Interviewer: The target is a thioesterase from Chloroflexota, with this sequence: MGEGKRVVETEVRVRYAETDAQGVVYYANYFVWFEVARMSYLRAIGYDYATLERDGLGFVIAEASCRYQAPAHFDEELVVRTSVGEIRNRSFAFEYEVYNKGSGQLLATGSTVQVFIDEGGKPREIPPKLRAILEGPAL

The starting binder is a nanobody: QLQLVESGGGLVQAGGSLRLSCTASGSTYYMGWFRQGPGKEREFVAVIFWGSGSTYYVDSVKGRFTISRDNAKNTLYLQMNSLKSEDTAVYYCAAGRDIEDFYAYWGKGTRVTVSS

Predicted complex (target, then binder):
Amino acid sequence: MGEGKRVVETEVRVRYAETDAQGVVYYANYFVWFEVARMSYLRAIGYDYATLERDGLGFVIAEASCRYQAPAHFDEELVVRTSVGEIRNRSFAFEYEVYNKGSGQLLATGSTVQVFIDEGGKPREIPPKLRAILEGPAL
Amino acid sequence: QLQLVESGGGLVQAGGSLRLSCTASGSTYYMGWFRQGPGKEREFVAVIFWGSGSTYYVDSVKGRFTISRDNAKNTLYLQMNSLKSEDTAVYYCAAGRDIEDFYAYWGKGTRVTVSS
Repeated sequence: MGEGKRVVETEVRVRYAETDAQGVVYYANYFVWFEVARMSYLRAIGYDYATLERDGLGFVIAEASCRYQAPAHFDEELVVRTSVGEIRNRSFAFEYEVYNKGSGQLLATGSTVQVFIDEGGKPREIPPKLRAILEGPAL
Repeated sequence: QLQLVESGGGLVQAGGSLRLSCTASGSTYYMGWFRQGPGKEREFVAVIFWGSGSTYYVDSVKGRFTISRDNAKNTLYLQMNSLKSEDTAVYYCAAGRDIEDFYAYWGKGTRVTVSS
């Protein structure tokens, strides 16, 4: 099932502004890290936002979730591992795992669901070239 | 069956503001606004995804219109500012109950007239 699954790793370092009054990363900042990781994934497969703009397509996040396992703290180095989850006709999921780089501890898991929208606001099927890449094995 | 009821249309002077409402009878995955001007085809205006709050607008209304929601009232809004005569149209609320639905549910519309 997960054999040959492409994973793109994105490194982030926790900034002071991302922590709350308890010295722990404020929970919403994980979604910012998911955005960074999603962009890194798309760049890695050659289908970035610039390509989408040239094709007259946008996409929006229809769903986002995060399950917190352990806290992250200021100045920790983290790795976000991003892979493709469920692929539907007009949407697909990214799945995220956030690890402390030094200890290897899993800190959080999450997902986002992307929907492609054309200029007329119409949800569109995933572009065939992108679908082939998303469904294909890791190289 | 999901029912959508628009309200808030009316006559307004160019440069003015108006807020449209659309109440849904049940849960939705996304809701949006379309409009049909005199002698024109129906066109997309804006959409909001109910859970995430993510929005998308047609270029001609960006910066002037704001789509929003009130989860407690199950109500969609369209705040229209800096109205122009070309915004004159019947405005329709539309919704999908699943990510793969394609605006399966529609209201009857509410008329907006922008006078010069």

Where do they meet?

Designer: The site spans target strands carrying Val60, Ile61, Ala62, Glu63, Val115 and Ile117, and two loops, Arg88 to Arg90 and Glu119 to Pro123. All structures and binding outcomes here are computed, not measured. Numbering runs sequentially along each chain, without an antibody scheme.

Interviewer: What happens with Tyr29→His, Ser52→Asp and Phe102→Leu in the binder?

Designer: Tyr29 rests against target Ala62 and hydrogen-bonds to Glu63, Ser52 bonds to the Ile61 backbone, and Phe102 lies against Lys122 and Pro123. The variant is inferior by the score. It has no reliable placement, and the loss cannot be assigned to one substitution.

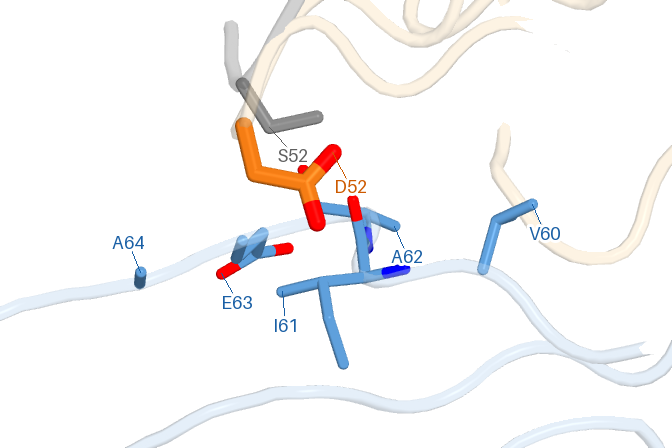
Ser52→Asp overlaid on the earlier pose near target Val60 to Ala64, with the old side chain gray, the new one orange and target residues blue. Dashes in these pictures mark polar contacts in a single prediction; only those that persist from model to model count as bonds in the text.

Interviewer: And Tyr103→Leu?

Designer: Tyr103 hydrogen-bonds to the backbone of target Gly121. The substitution is predicted to destabilize the complex. The pose becomes uncertain, perhaps because leucine's side chain cannot form a hydrogen bond.

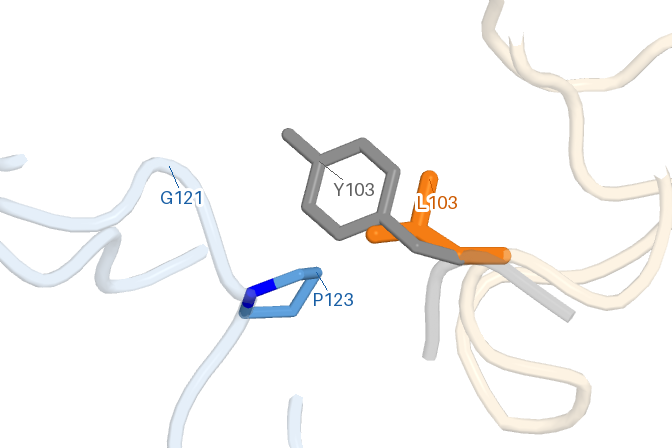
Tyr103→Leu beside target Gly121 and Pro123.

Interviewer: What about Tyr29→His, Ile99→Met and Phe102→Ala?

Designer: On the target, Tyr29 touches Ala62 and Glu63, Ile99 touches Val115, and Phe102 meets Lys122 and Pro123. This combination scores as inferior to the start. With three contact points altered and no dependable pose, the cause stays open.

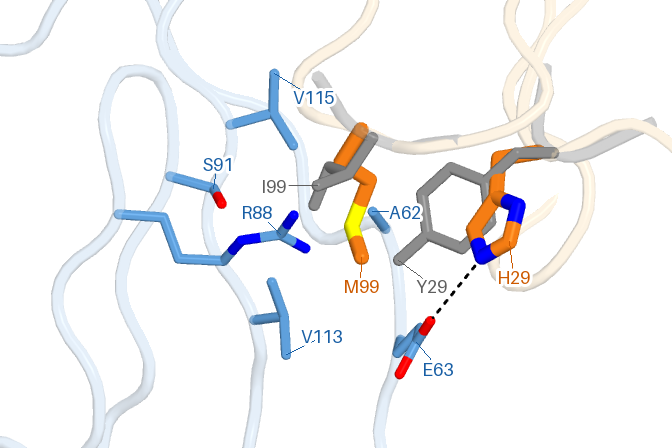
Ile99→Met and Tyr29→His with target Ala62, Glu63, Ser91 and Val115.

Interviewer: How about Tyr56→Leu, Ile99→Leu and Glu100→Ala?

Designer: Tyr56 sits on target Ile117 and Ile99 on Val115, while Glu100 forms a salt bridge with Arg90 and hydrogen-bonds to the Asn89 and Arg90 backbone. The prediction is a less stable complex. No convincing pose emerges. Losing the carboxylate that holds the loop is a plausible cause, though either leucine could contribute.

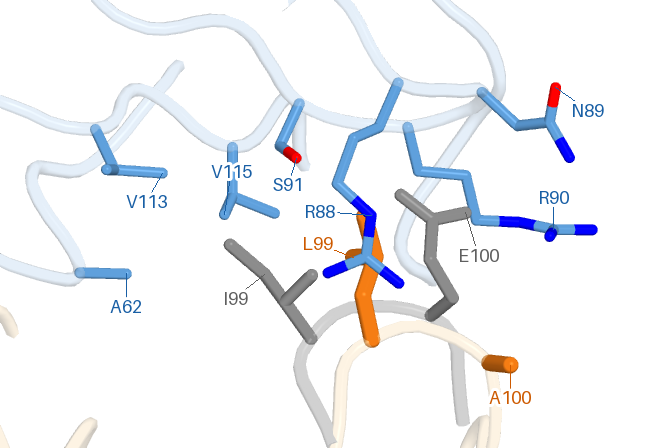
Ile99→Leu and Glu100→Ala overlaid on the earlier pose, near target Arg88 to Ser91 and Val115.

Interviewer: What do Phe49→Leu, Tyr56→Trp and Asp98→Asn do?

Designer: Phe49 covers the target's hydrophobic patch of Val60, Ala62, Val115 and Ile117. Tyr56 also touches Ile117, and Asp98 pairs with Arg88. By the score, the variant is inferior, and its placement is unresolved. Reduced coverage of the patch, a bulkier ring or the missing charge could each matter.

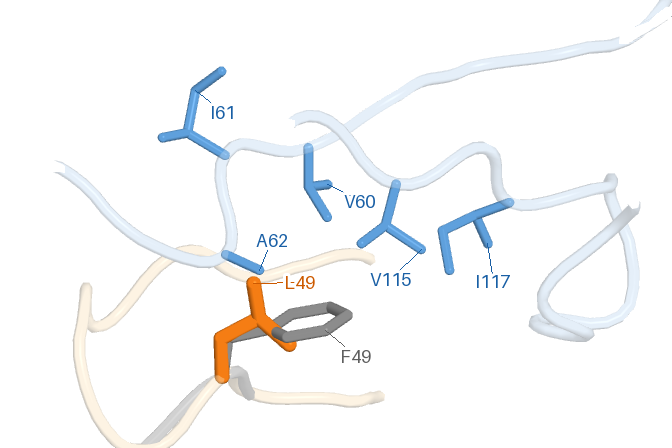
Phe49→Leu overlaid on the earlier pose, near target Val60, Ala62, Val115 and Ile117.

Interviewer: And Tyr103→Thr?

Designer: This replaces the tyrosine bonded to target Gly121, and it is predicted to destabilize the complex. There is no trustworthy pose. Threonine has a hydroxyl but is much shorter, so together with leucine it suggests that tyrosine's reach or ring matters.

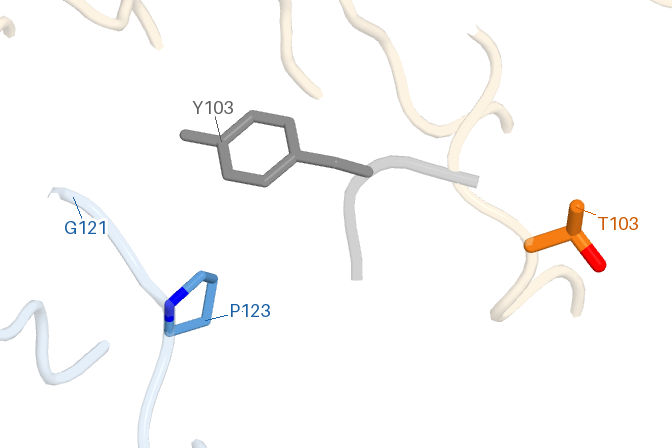
Tyr103→Thr overlaid on the earlier pose, beside target Gly121 and Pro123.

Interviewer: What comes of Trp50→Val, Ile99→Val and Phe102→Trp?

Designer: Trp50 has no consistent target contact, Ile99 touches Val115, and Phe102 lies against Lys122 and Pro123. The variant is superior by the score and replaces the start as the working design. Val99 and Trp102 keep the same partners, and Val50 gains none, so the contacts neither explain the gain nor single out a substitution.

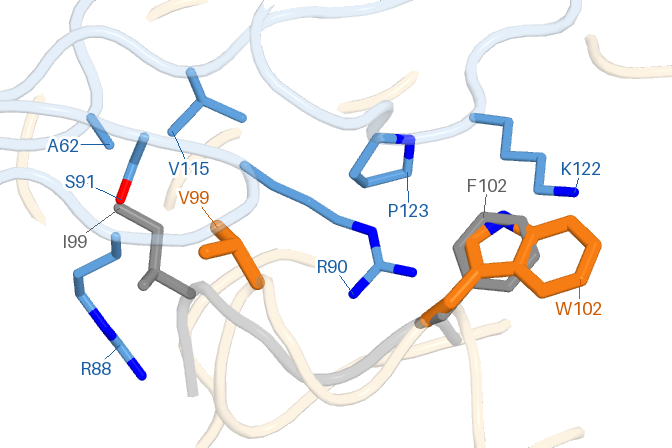
Ile99→Val and Phe102→Trp with target Arg90, Val115, Lys122 and Pro123.

Interviewer: From there, what about Trp102→Asp?

Designer: Trp102 leans on target Lys122 and Pro123. Aspartate is predicted to stabilize the complex greatly, and it joins the working design. Asp102 forms salt bridges with target Arg90 and Lys122. Elsewhere, binder Phe49 gains contact with Pro123, Tyr56 with Gly58, and Val99 with Ser91. A carboxylate probably suits this spot better than an aromatic ring because it can pair with positive charges from both loops.

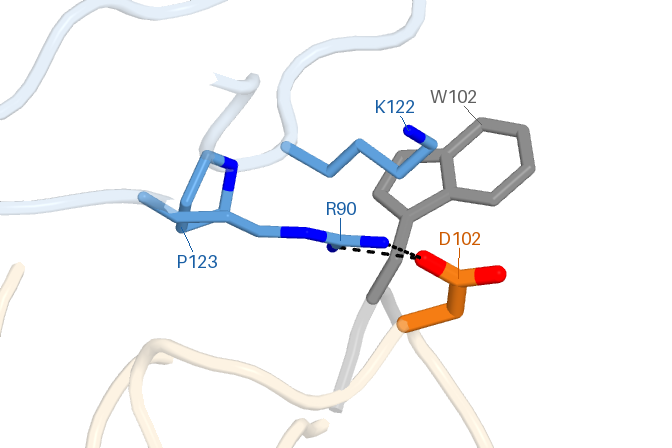
Trp102→Asp beside target Arg90, Lys122 and Pro123.

Interviewer: And next door, Asp101→Gln?

Designer: Asp101 only grazes target Arg90. The score is essentially unchanged, so the working design keeps aspartate. Glutamine makes the same glancing contact, suggesting that a negative charge adds little unless it is placed to engage a partner.

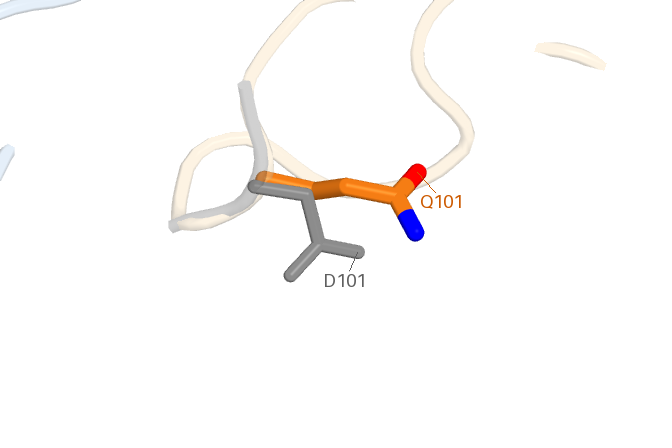
Asp101→Gln, with no target residue close enough to draw.

Interviewer: What does Gly96→Ala do?

Designer: Gly96 makes no lasting contact with the target. The variant scores as superior, and Ala96 is carried forward. Alanine has no steady partner either, but binder Glu100 gains a hydrogen bond to target Ser91, while Val99 loses contact with Arg90. Alanine allows fewer backbone conformations than glycine, so it may help indirectly by steadying the binding loop.

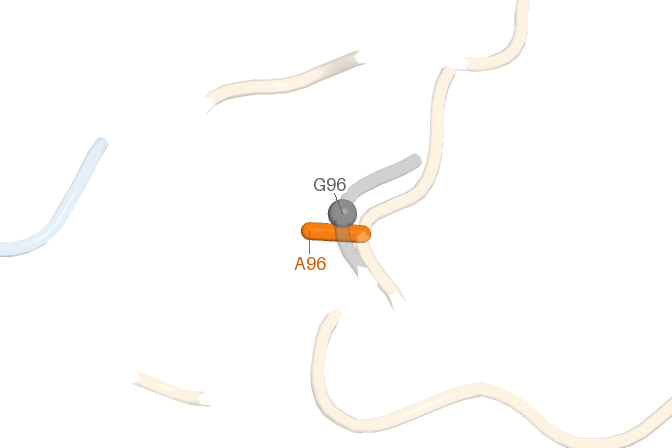
Gly96→Ala, with no target residue near enough to show.

Interviewer: How do Val99→Ile, Glu100→Asp and Asp102→Phe fare?

Designer: Val99 now touches target Ser91 and Pro123. Glu100 pairs with Arg88 and bonds to Ser91 and the Asn89 and Arg90 backbone, while Asp102 bridges Arg90 and Lys122. The combination is predicted to destabilize the complex severely.

Ile99 touches Ser91 and Val115. The shorter Asp100 still holds Arg88 and the Arg90 backbone but loses the bonds to Asn89 and Ser91. Phe102 lies against Arg90 and Lys122 without salt bridges, and binder Tyr30, Phe49 and Tyr103 lose contacts at Lys122 or Pro123. The missing polar interactions probably matter, though their shares cannot be separated.

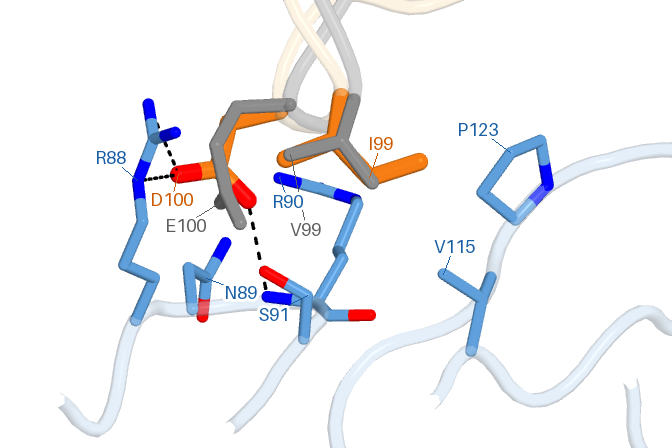
Glu100→Asp and Val99→Ile with target Arg88 to Ser91, Val115 and Pro123.

Interviewer: What about Ser54→Val?

Designer: Ser54 hydrogen-bonds to the backbone of target Ile61. The variant is far inferior to the working design by the score. Val54 touches Val60 but loses that bond. Binder Val99 gains Val115, while Phe49 loses Val115 and Pro123, and Tyr30 loses Lys122. The serine probably anchors the binder along the strand in a way that a hydrophobic contact cannot.

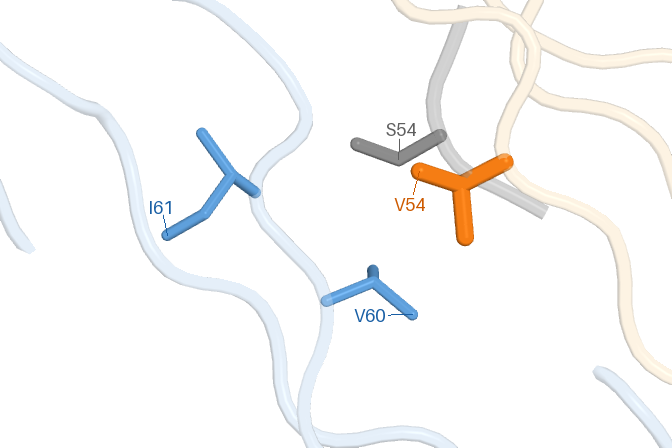
Ser54→Val beside target Val60 and Ile61.

Interviewer: And Tyr30→Phe, Glu100→Arg and Tyr103→Ile together?

Designer: Tyr30 rests on target Lys122 and Pro123, Glu100 holds the stretch from Arg88 to Ser91, and Tyr103 bonds to Gly121 and touches Lys122. A large destabilization is predicted, with no reliable pose. Placing arginine beside the target's arginines is a likely problem, but both tyrosines change too.

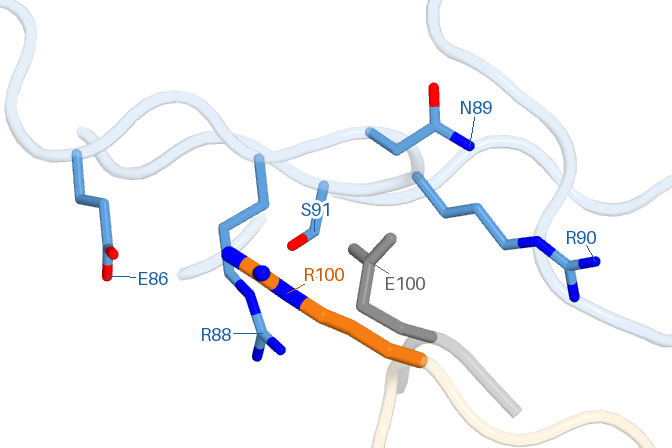
Glu100→Arg overlaid on the earlier pose, near target Glu86 and Arg88 to Ser91.

Interviewer: What does Glu100→Arg do alone?

Designer: It replaces the glutamate that pairs with target Arg88 and hydrogen-bonds along that loop. The result is far inferior by the score, and the binder cannot be placed with confidence. This substitution is therefore enough for a large loss, probably because it removes hydrogen-bond acceptors and brings positive charge toward Arg88 and Arg90.

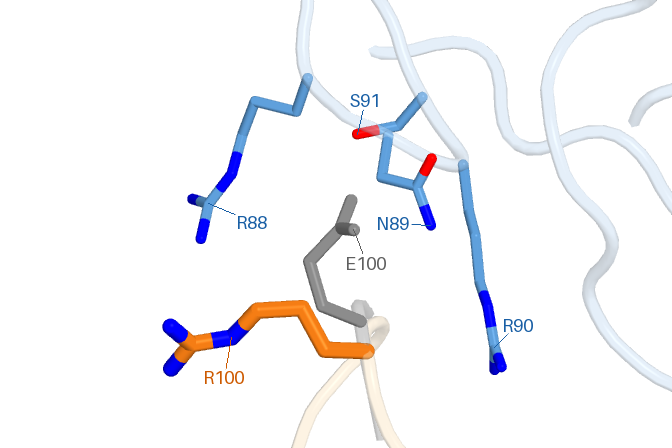
Glu100→Arg with target Arg88, Asn89, Arg90 and Ser91.

Interviewer: And Tyr29→Asp?

Designer: Tyr29 lies against target Ala62 and Glu63, hydrogen-bonding to the latter. Aspartate is predicted to destabilize the complex. Asp29 finds no consistent partner, and binder Val99 loses Ser91 and Pro123, although Glu100 adds a backbone hydrogen bond to Arg90. Aspartate is probably too short to replace the ring, and Glu63 may repel it.

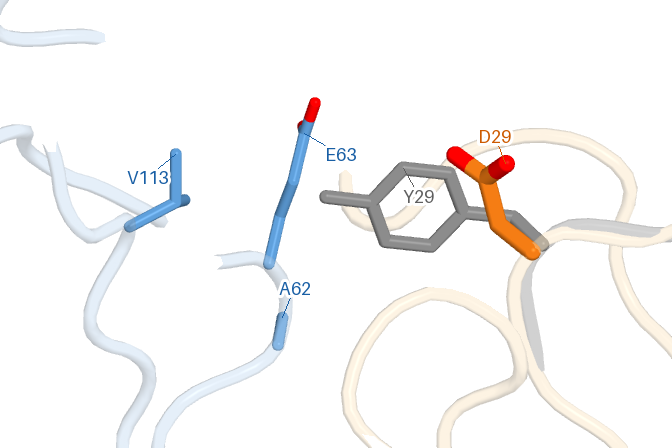
Tyr29→Asp near target Ala62, Glu63 and Val113.

Interviewer: Which design ranks highest overall?

Designer: The working design with Trp50→Val, Gly96→Ala, Ile99→Val and Phe102→Asp, which is far superior to the start by the score and has a confidently predicted interface.

Its sequence is: QLQLVESGGGLVQAGGSLRLSCTASGSTYYMGWFRQGPGKEREFVAVIFVGSGSTYYVDSVKGRFTISRDNAKNTLYLQMNSLKSEDTAVYYCAAARDVEDDYAYWGKGTRVTVSS

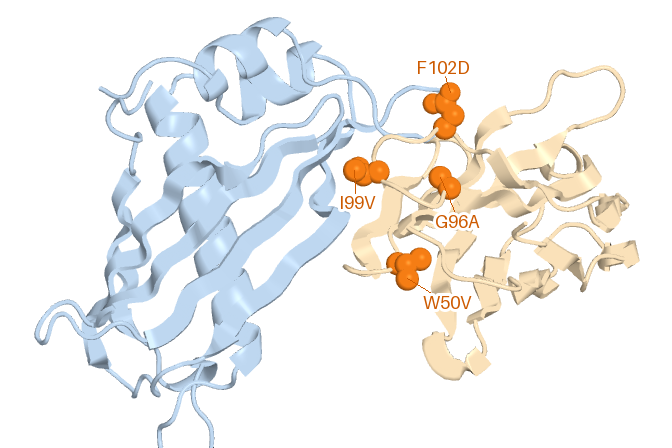
The whole final complex, with the target pale blue, the binder pale orange and side chains that differ from the start as orange spheres.

Interviewer: So what does this target want from a binder?

Designer: The predictions favor well-placed acids facing the target's basic loops: Asp102 between Arg90 and Lys122, and Glu100 reaching Arg88, Ser91 and the loop backbone. Binder Asp98 also pairs with Arg88, though no variant isolates it. Within that binder loop, alanine is preferred to glycine at 96, while 101 accepts aspartate or glutamine.

Along the target strands, they favor a small hydrogen-bonding side chain at 54 for the Ile61 backbone and tyrosine at 29 for Glu63. Binder Ser52 adds backbone bonds, and the rings of Phe49 and Tyr56 cover the hydrophobic patch, though these three are changed only in combinations. Binder Tyr30, Phe44 and Tyr103 line the target loop from Gly120 to Pro123.

The predictions argue against arginine at 100, an aromatic ring in place of Asp102, valine at 54, and leucine or threonine at 103. They also disfavor aspartate at 29, so negative charge appears useful only where the target offers it a partner.